Substitutions in a minibinder against a putative serine proteinase inhibitor from Hyalomma excavatum

The binder covered a patch of the target, a putative serine proteinase inhibitor from the tick Hyalomma excavatum, formed by a helix and its neighboring loops and strands. This surface mixed aromatic and leucine side chains with charged groups and exposed backbone. All structures and binding effects described here were predicted by computation, and none was measured experimentally.

Target sequence: MARDVITLIASYTLMTLVLTEQRAANVNGNTDSKPTCETPVGELDGDPETTDNDLRYIYNGKNCTSVLVKPERFNETYPDRISCIKECSQGQDTTSCTNRPPDACSKDKGQDEDPNTCENLFGDGGPYVAYYYNATLGVCKEYCVCEDPEDRNEQTNFFNLDEFCDYRCRGYKEFKEAQAVQIETSAS

Starting binder sequence: MEKYDEKLAKLIDSLAESNGVSDPREAKAIIIIIWKRYVENKEDFDSLPPSKQQIIEVLKKYFKSKKK

Predicted structure:
């Protein structure tokens, strides 16, 4: 009699755990899951007058690309370019985060490599503060430049505004560190 | 809703080129975020580099006209 009750309770507990996991997966998996590498369907952004759209990244079947997204659809999208590349498009070009940045302002224009001096020298046609990604440190860095780089393209490690550098390169160092570990594990 | 005028579109294209971004929609989205940060949310504008301050002042002009 007591042993029969214990056996029944153990069986019920196992069945309840299975059903609970299935229900949790069905409910929470749909709402809490990471974005997939499928292109989201429908309008991602809202009316800019009434909606706090943010810049997010999606995989379009070929590359990770940026879009404006309304808050209720954030969970279908990636917060930055590198997080999308890591999950969906690891062969996509990221050399804008690793290439040598264009040279800083020369000494003839005051101070090279000193952002504080650059601010003091700023004027019409003078030097200005720009940004590059330092992949060793894993951050966007300020530096002083005298002129726009020649032959600038999407592989150039140079940004006029820190937000451009941040959205395109944040997480790059961590991604490459994780990728190196993943290759080593797969080889063994 | 008021739309971007031609001058704002040209500014966005110029900022895309100067930041090495081939898709002007990405540049537009980042510019809107800068607007929200420093104009709507009033983050510390005075600590920004003068070149960034100048860009934001131009954006204030164009986005103010859209709030009519």
């Amino acid at each position: 009699m007591a042993r029969d009750v214990i056996t029944l309770i153990a069986s019920y507990t196992l069945m309840t755990l299975v059903l609970t996991e299935q229900r949790a997966a069905n409910v929470n998996g749909n709402t809490d899951s990471k974005p997939t590498c499928e292109t989201p369907v429908g309008e991602l952004d809202g009316d800019p007058e009434t909606t706090d759209n943010d810049l997010r990244y999606i995989y379009n079947g070929k590359n990770c690309t940026s879009v404006l997204v309304k808050p209720e659809r954030f969970n279908e999208t990636y917060p930055d370019r590198i997080s999308c590349i890591k999950e969906c498009s690891q062969g996509q070009d990221t050399t804008s985060c690793t290439n040598r940045p264009p040279d800083a302002c020369s000494k003839d224009k005051g101070q090279d490599e000193d952002p504080n001096t650059c601010e003091n020298l700023f004027g019409d046609g003078g030097p200005y503060v720009a940004y590059y990604y330092n992949a060793t440190l894993g951050v966007c860095k300020e530096y002083c430049v005298c002129e726009d780089p020649e032959d600038r393209n999407e592989q150039t490690n140079f940004f006029n505004l820190d937000e451009f550098c941040d959205y395109r390169c944040r997480g790059y160092k961590e991604f490459k560190e994780a990728q190196a570990v993943q290759i080593e594990t797969s080889a063994s | 809703m008021e739309k971007y005028d031609e001058k704002l579109a040209k500014l966005i294209d110029s900022l895309a080129e100067s930041n090495g971004v081939s898709d002007p929609r990405e540049a537009k989205a980042i510019i809107i975020i800068i607007w929200k940060r420093y104009v709507e949310n009033k983050e510390d504008f005075d600590s920004l580099p003068p070149s960034k301050q100048q860009i934001i002042e131009v954006l204030k002009k164009y986005f103010k006209s859209k709030k009519k």

The starting binder had 68 residues and three helices. Its second helix laid Ala27, Ala29, Ile30 and Ile33 across target Leu55, Leu68, Phe164 and Tyr167. Binder Asn19 and Ser22 hydrogen-bonded to target loops, while binder Glu26, Arg37 and Lys52 formed salt bridges with the target helix.

Trial 1 made I34L in the second helix, where the isoleucine rested against target Glu163. Predicted binding was greatly reduced. Leucine still reached Glu163, but the binder shifted, losing contacts with target Tyr57, Val129 and Phe159 and bringing its Glu40 near the like-charged target Asp52. Since the two side chains are equal in size, their branching probably mattered.

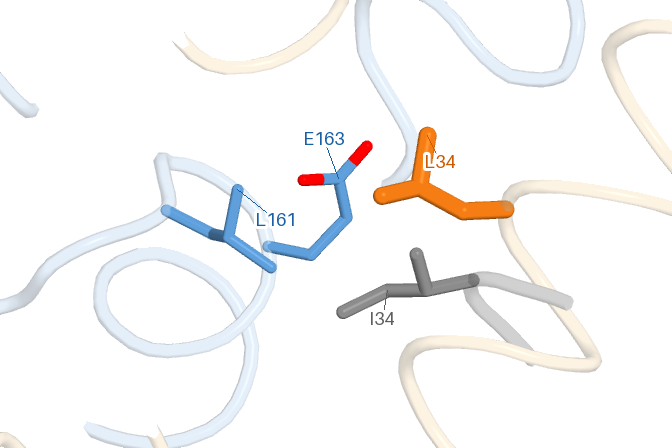
I34L near target Leu161 and Glu163, with the old side chain in gray, the new one in orange and target residues in blue. Dashes in these pictures mark polar contacts in a single prediction; the description keeps to bonds found in a majority of the models.

Trial 2 introduced N19R in the first helix. The asparagine had touched target Phe159, Asn160 and Phe164 and hydrogen-bonded to the backbone of Asn160 and Leu161. The variant was predicted to bind far more weakly and could not be placed reliably on the target. Arginine was probably too long to reproduce these close backbone bonds.

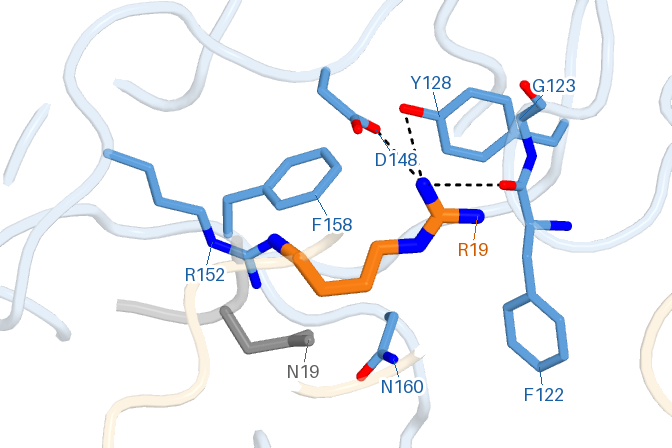
N19R with target residues including Asp148, Arg152, Phe158 and Asn160.

In trial 3, S22H replaced a loop serine that lay against target Glu154 and hydrogen-bonded to it through both backbone and side chain. The substitution was computed to be strongly unfavorable. Histidine only grazed Glu154, suggesting that the small hydroxyl allowed a close approach that a ring could not match.

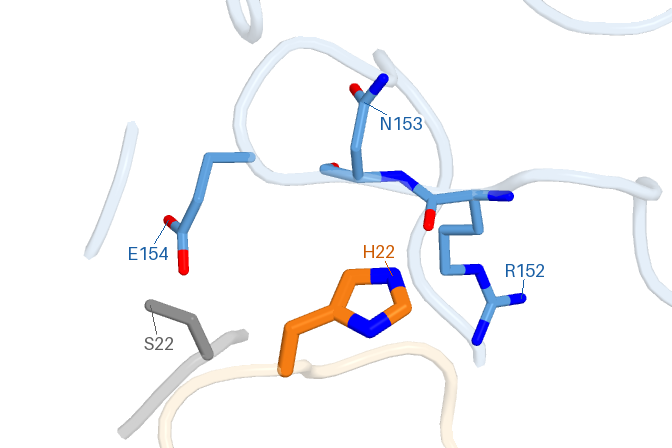
S22H beside target Arg152, Asn153 and Glu154.

Trial 4 combined A27S/A29V/I34W in the second helix. Ala27 had contacted target Phe164, Ala29 target Leu55 and Leu68, and Ile34 target Glu163. Predicted binding was sharply reduced, and no dependable bound arrangement emerged. Enlarging three side chains on a closely fitted face may have crowded it, although their separate effects were unknown.

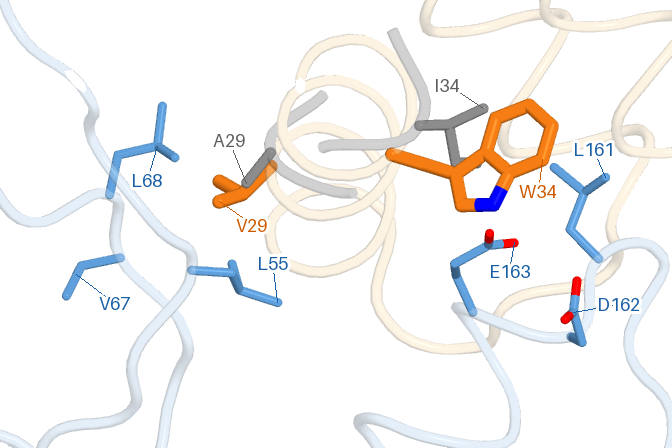
I34W and A29V overlaid on the earlier pose, with target residues including Leu55, Leu68 and Glu163.

Trial 5 made P24L at the start of the second helix, where the proline had no persistent target contact. The variant was predicted to bind more tightly and replaced the starting design as the current lead. Leucine made no lasting contact either, and the links from binder Glu26 to target Tyr57 and from binder Ala29 to target Leu55 disappeared. The contacts did not explain the gain, though removing proline may have relaxed the local backbone.

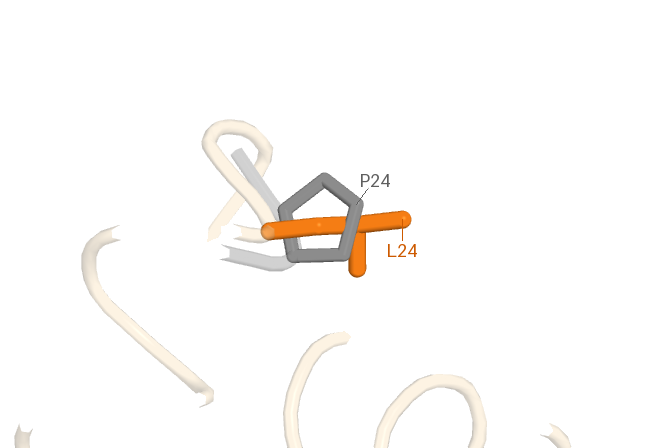
P24L, with the earlier binder overlaid on the new pose and no target residue close enough to show.

Trial 6 placed A9E in the first helix, at an alanine that did not engage the target. Predicted binding was essentially unchanged, and the substitution was not kept. The glutamate also found no partner, which probably explained why its charge was tolerated.

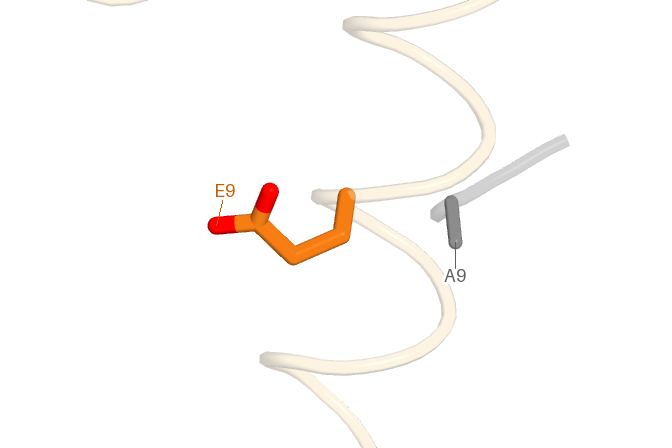
A9E, with no target residue near enough to draw.

Trial 7 tested D5R/E40H/P50M, one substitution in each helix. Asp5 and Glu40 had no consistent target partners, and Pro50 only brushed target Leu121. The set was computed to be highly unfavorable, leaving the binder's position uncertain. The old contacts offered little explanation, but the more positive charge or the loss of proline at the start of the third helix may have contributed.

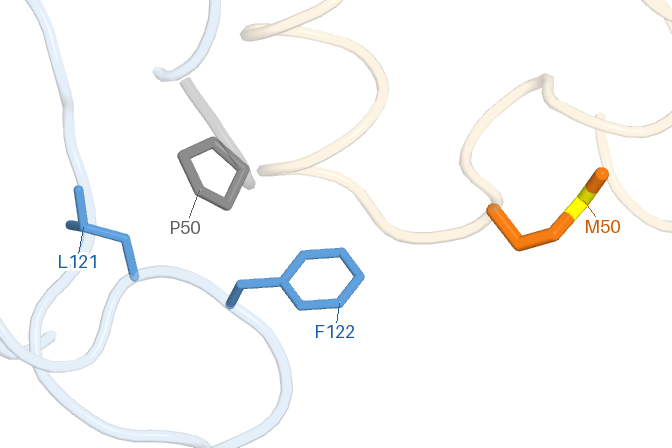
P50M superimposed on the earlier pose, near target Leu121 and Phe122.

In trial 8, A27E altered the alanine that sat against target Phe164. Much weaker binding was predicted, with no well-defined complex. A larger, charged side chain probably could not be accommodated against the aromatic ring. The result of trial 4, which included serine here, was compatible with that reading.

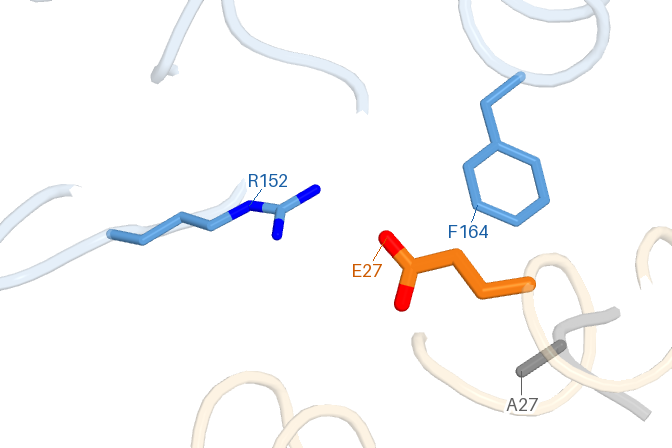
A27E with target Arg152 and Phe164.

Trial 9 made K36L in the second helix. The lysine had hydrogen-bonded to the backbone of target Asn53 in the starting design but had no stable contact in the current lead. Predicted binding was greatly reduced, and the variant had no reliable placement. No specific lost contact accounted for this, although leucine may have been poorly suited to the polar, acidic target loop nearby.

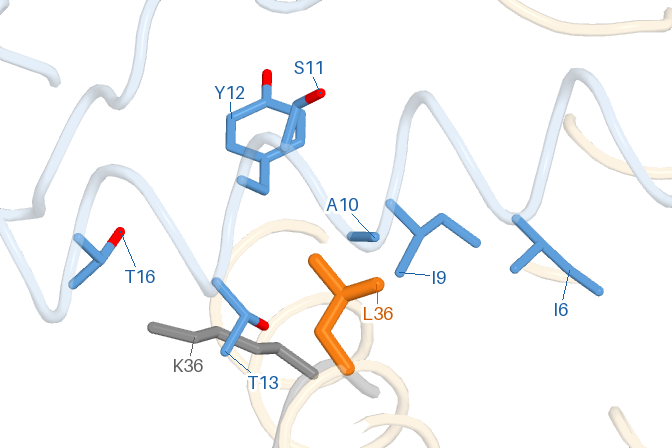
K36L with target residues including Ile6, Ile9, Tyr12 and Thr13.

Trial 10 tested N19H at the asparagine that bonded to the backbone of target Asn160 and Leu161. The substitution was computed to be very unfavorable. Histidine retained only the contact with target Phe164, and the binder moved. Its Glu26 regained target Tyr57, but its Ser22 lost the hydrogen bonds to target Glu154. Although histidine can form hydrogen bonds, its ring apparently presented the polar atoms in an unsuitable geometry.

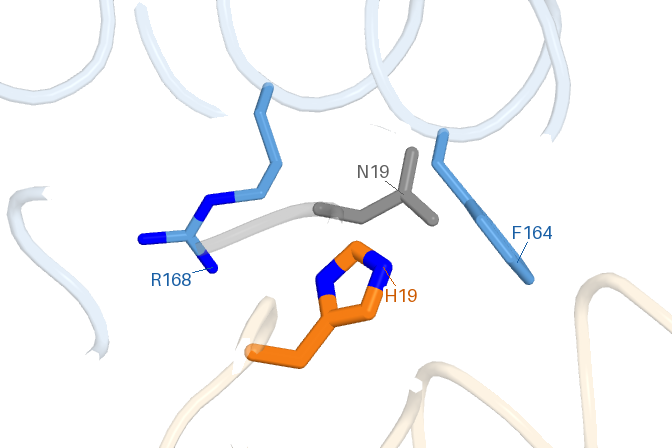
N19H near target Phe164 and Arg168, with the earlier binder overlaid on the new pose.

Trial 11 introduced P50Y at the third-helix proline that lightly touched target Leu121. The variant was predicted to bind more weakly. Tyrosine found no steady partner, and the binder shifted, parting its Pro49 from target Val129 while recovering the Glu26 and Ala29 contacts lost in trial 5. The bulky ring may have disturbed this edge of the interface without adding any packing.

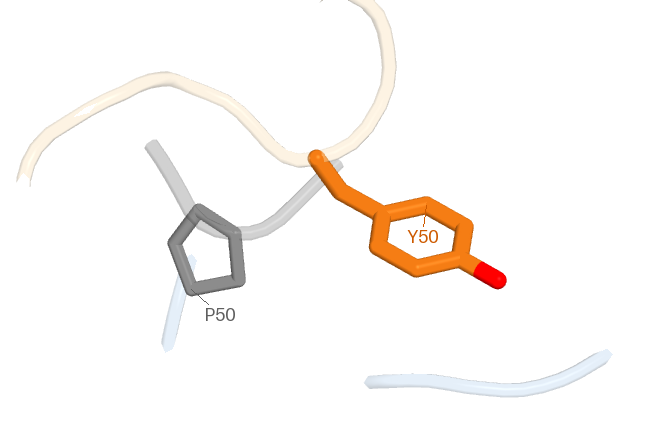
P50Y, with the earlier binder superimposed on the new pose and no target residue in drawing range.

Trial 12 combined I31T/P50A/K66L. Ile31 had marginal contact with target Phe164, as Pro50 did with target Leu121, while Lys66 in the third helix had no regular partner. Predicted binding stayed about the same, and the current lead was retained. In a shifted pose, Thr31 still skimmed Phe164, Ala50 met target Glu119, and binder Ala29 regained target Leu55. Proline therefore seemed dispensable at position 50, although opposing effects could have cancelled.

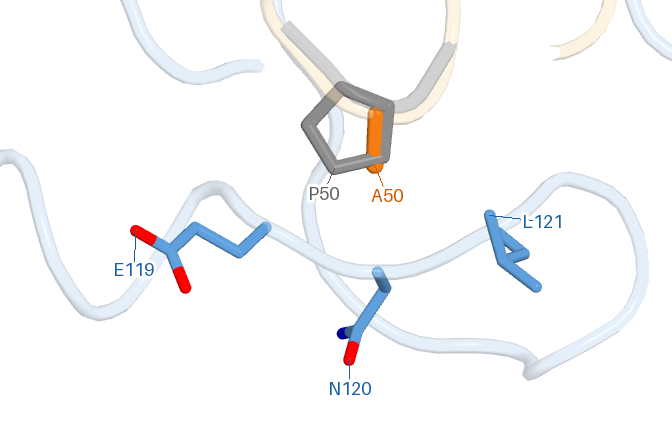
P50A near target Glu119, Asn120 and Leu121, with the earlier binder overlaid on the new pose.

In trial 13, D5Y replaced a first-helix aspartate that lacked a lasting target contact. The change was computed to be strongly unfavorable. Tyrosine did not engage the target either, but the binder moved. Although its Ala29 regained target Leu55, its Asn19 lost the bond to target Leu161, and its Val21 and Ser22 no longer packed against target Phe164 and Glu154, respectively. The effect appeared indirect, and its origin was unclear.

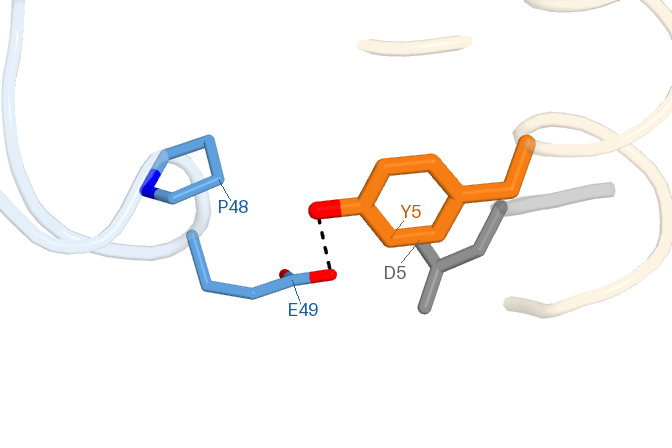
D5Y with target Pro48 and Glu49, the earlier binder being superimposed on the new pose.

Trial 14 made I33R/P49M/K52I. Ile33 had lain against target Tyr167 and the loop residue Pro49 against target Val129, while Lys52 had touched target Leu161 and formed salt bridges with Asp162 and Glu163. The variant was predicted to bind far more weakly. It adopted a different pose, with Arg33 grazing target Asp54, Met49 against target Tyr128, Glu147 and Asp148, and Ile52 against target Asn160. Losing both nonpolar packing and charge pairing was a plausible cause, but no single substitution could be blamed.

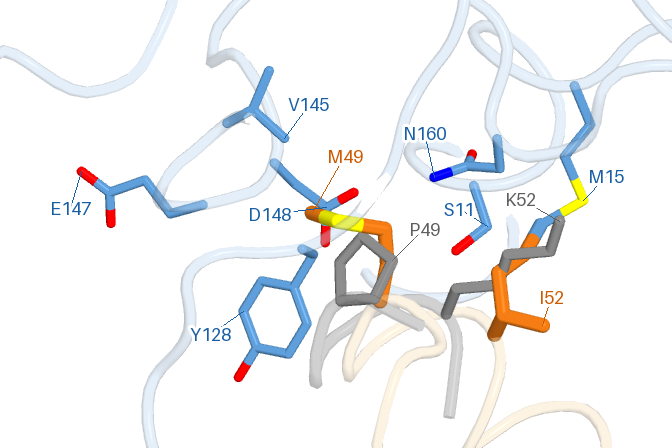
P49M and K52I with target residues including Tyr128, Glu147, Asp148 and Asn160, the earlier binder being overlaid on the new pose.

Trial 15 made N19A at the asparagine whose amide bonded to the backbone of target Asn160 and Leu161. Predicted binding was severely reduced. In a displaced pose, alanine touched target Phe164 and its backbone bonded to target Ser66, while binder Ser22 lost contacts with target Glu154 and binder Ile33 left target Tyr167. Together with the arginine and histidine results, this suggested that the position depended on the reach and hydrogen bonding of asparagine, since excess bulk could not explain all three.

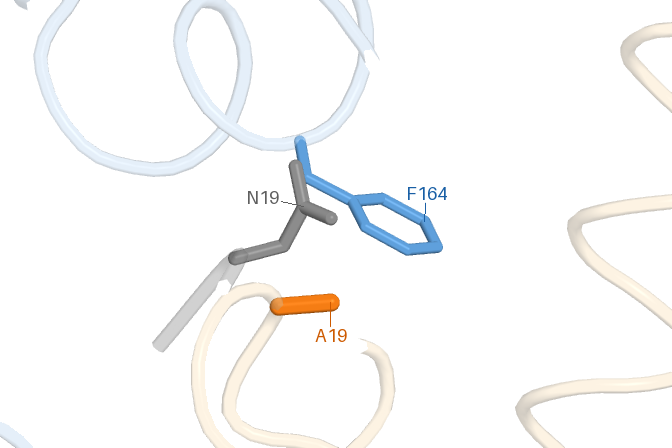
N19A beside target Phe164, with the earlier binder superimposed on the new pose.

Trial 16 combined I12V/S18K/R25A. Ser18 in the first helix had hydrogen-bonded to target Asn160, whereas Ile12 in that helix and Arg25 in the second had no persistent contacts. Predicted binding was improved, and the variant became the current lead. Lys18 lay along target Arg152 and Asn160 and bonded to Arg152 through its backbone, while Val12 and Ala25 remained unengaged. The pose shifted, so that binder Asp23 and Arg37 hydrogen-bonded to target Thr65 and Tyr167, respectively, and binder Trp35 met target Glu49. Binder Pro49 and Ile55 lost contact with target Val129 and Leu161. The long lysine side chain may have supplied useful packing, but its contribution was not isolated.

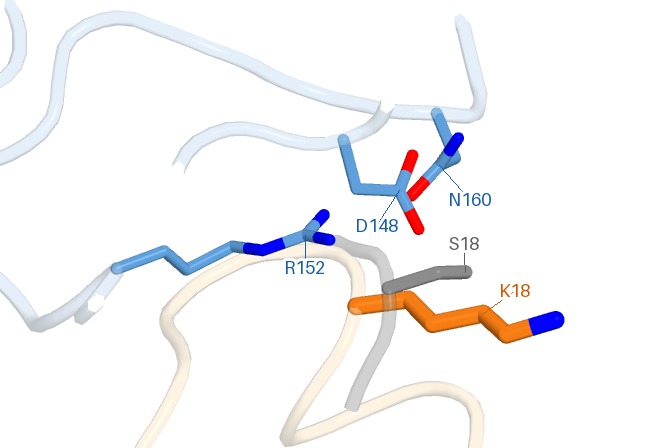
S18K with target Asp148, Arg152 and Asn160.

The best design overall carried I12V/S18K/P24L/R25A. It was predicted to bind far more tightly than the starting design, and its interface was modelled with confidence.

Final binder sequence: MEKYDEKLAKLVDSLAEKNGVSDLAEAKAIIIIIWKRYVENKEDFDSLPPSKQQIIEVLKKYFKSKKK

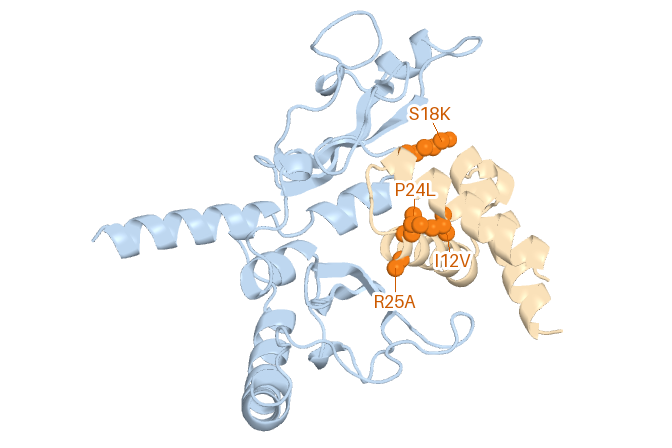
The whole final complex, with the target in pale blue, the binder in pale orange and the side chains that differ from the start as orange spheres.

Against this target, the predictions favored a binder with compact polar anchors: asparagine at position 19 for the backbone of target Asn160 and Leu161, and serine at 22 for target Glu154. Beside these, they favored a closely fitted nonpolar face, with alanine at 27 against target Phe164 and isoleucine at 34 against target Glu163. Binder Ile30 and Ile33 covered target Tyr167, binder Glu26 paired with target Arg168, and binder Lys52 paired with target Asp162 and Glu163, although none of these four positions was varied alone. Leucine was preferred to proline at 24, and lysine at 18 was favored in company with Val12 and Ala25. The predictions argued against replacing either polar anchor, adding bulk or charge to the nonpolar face, or altering the branching at 34. They also disfavored D5Y, K36L and P50Y, so a position with little direct target contact could not be assumed free to change.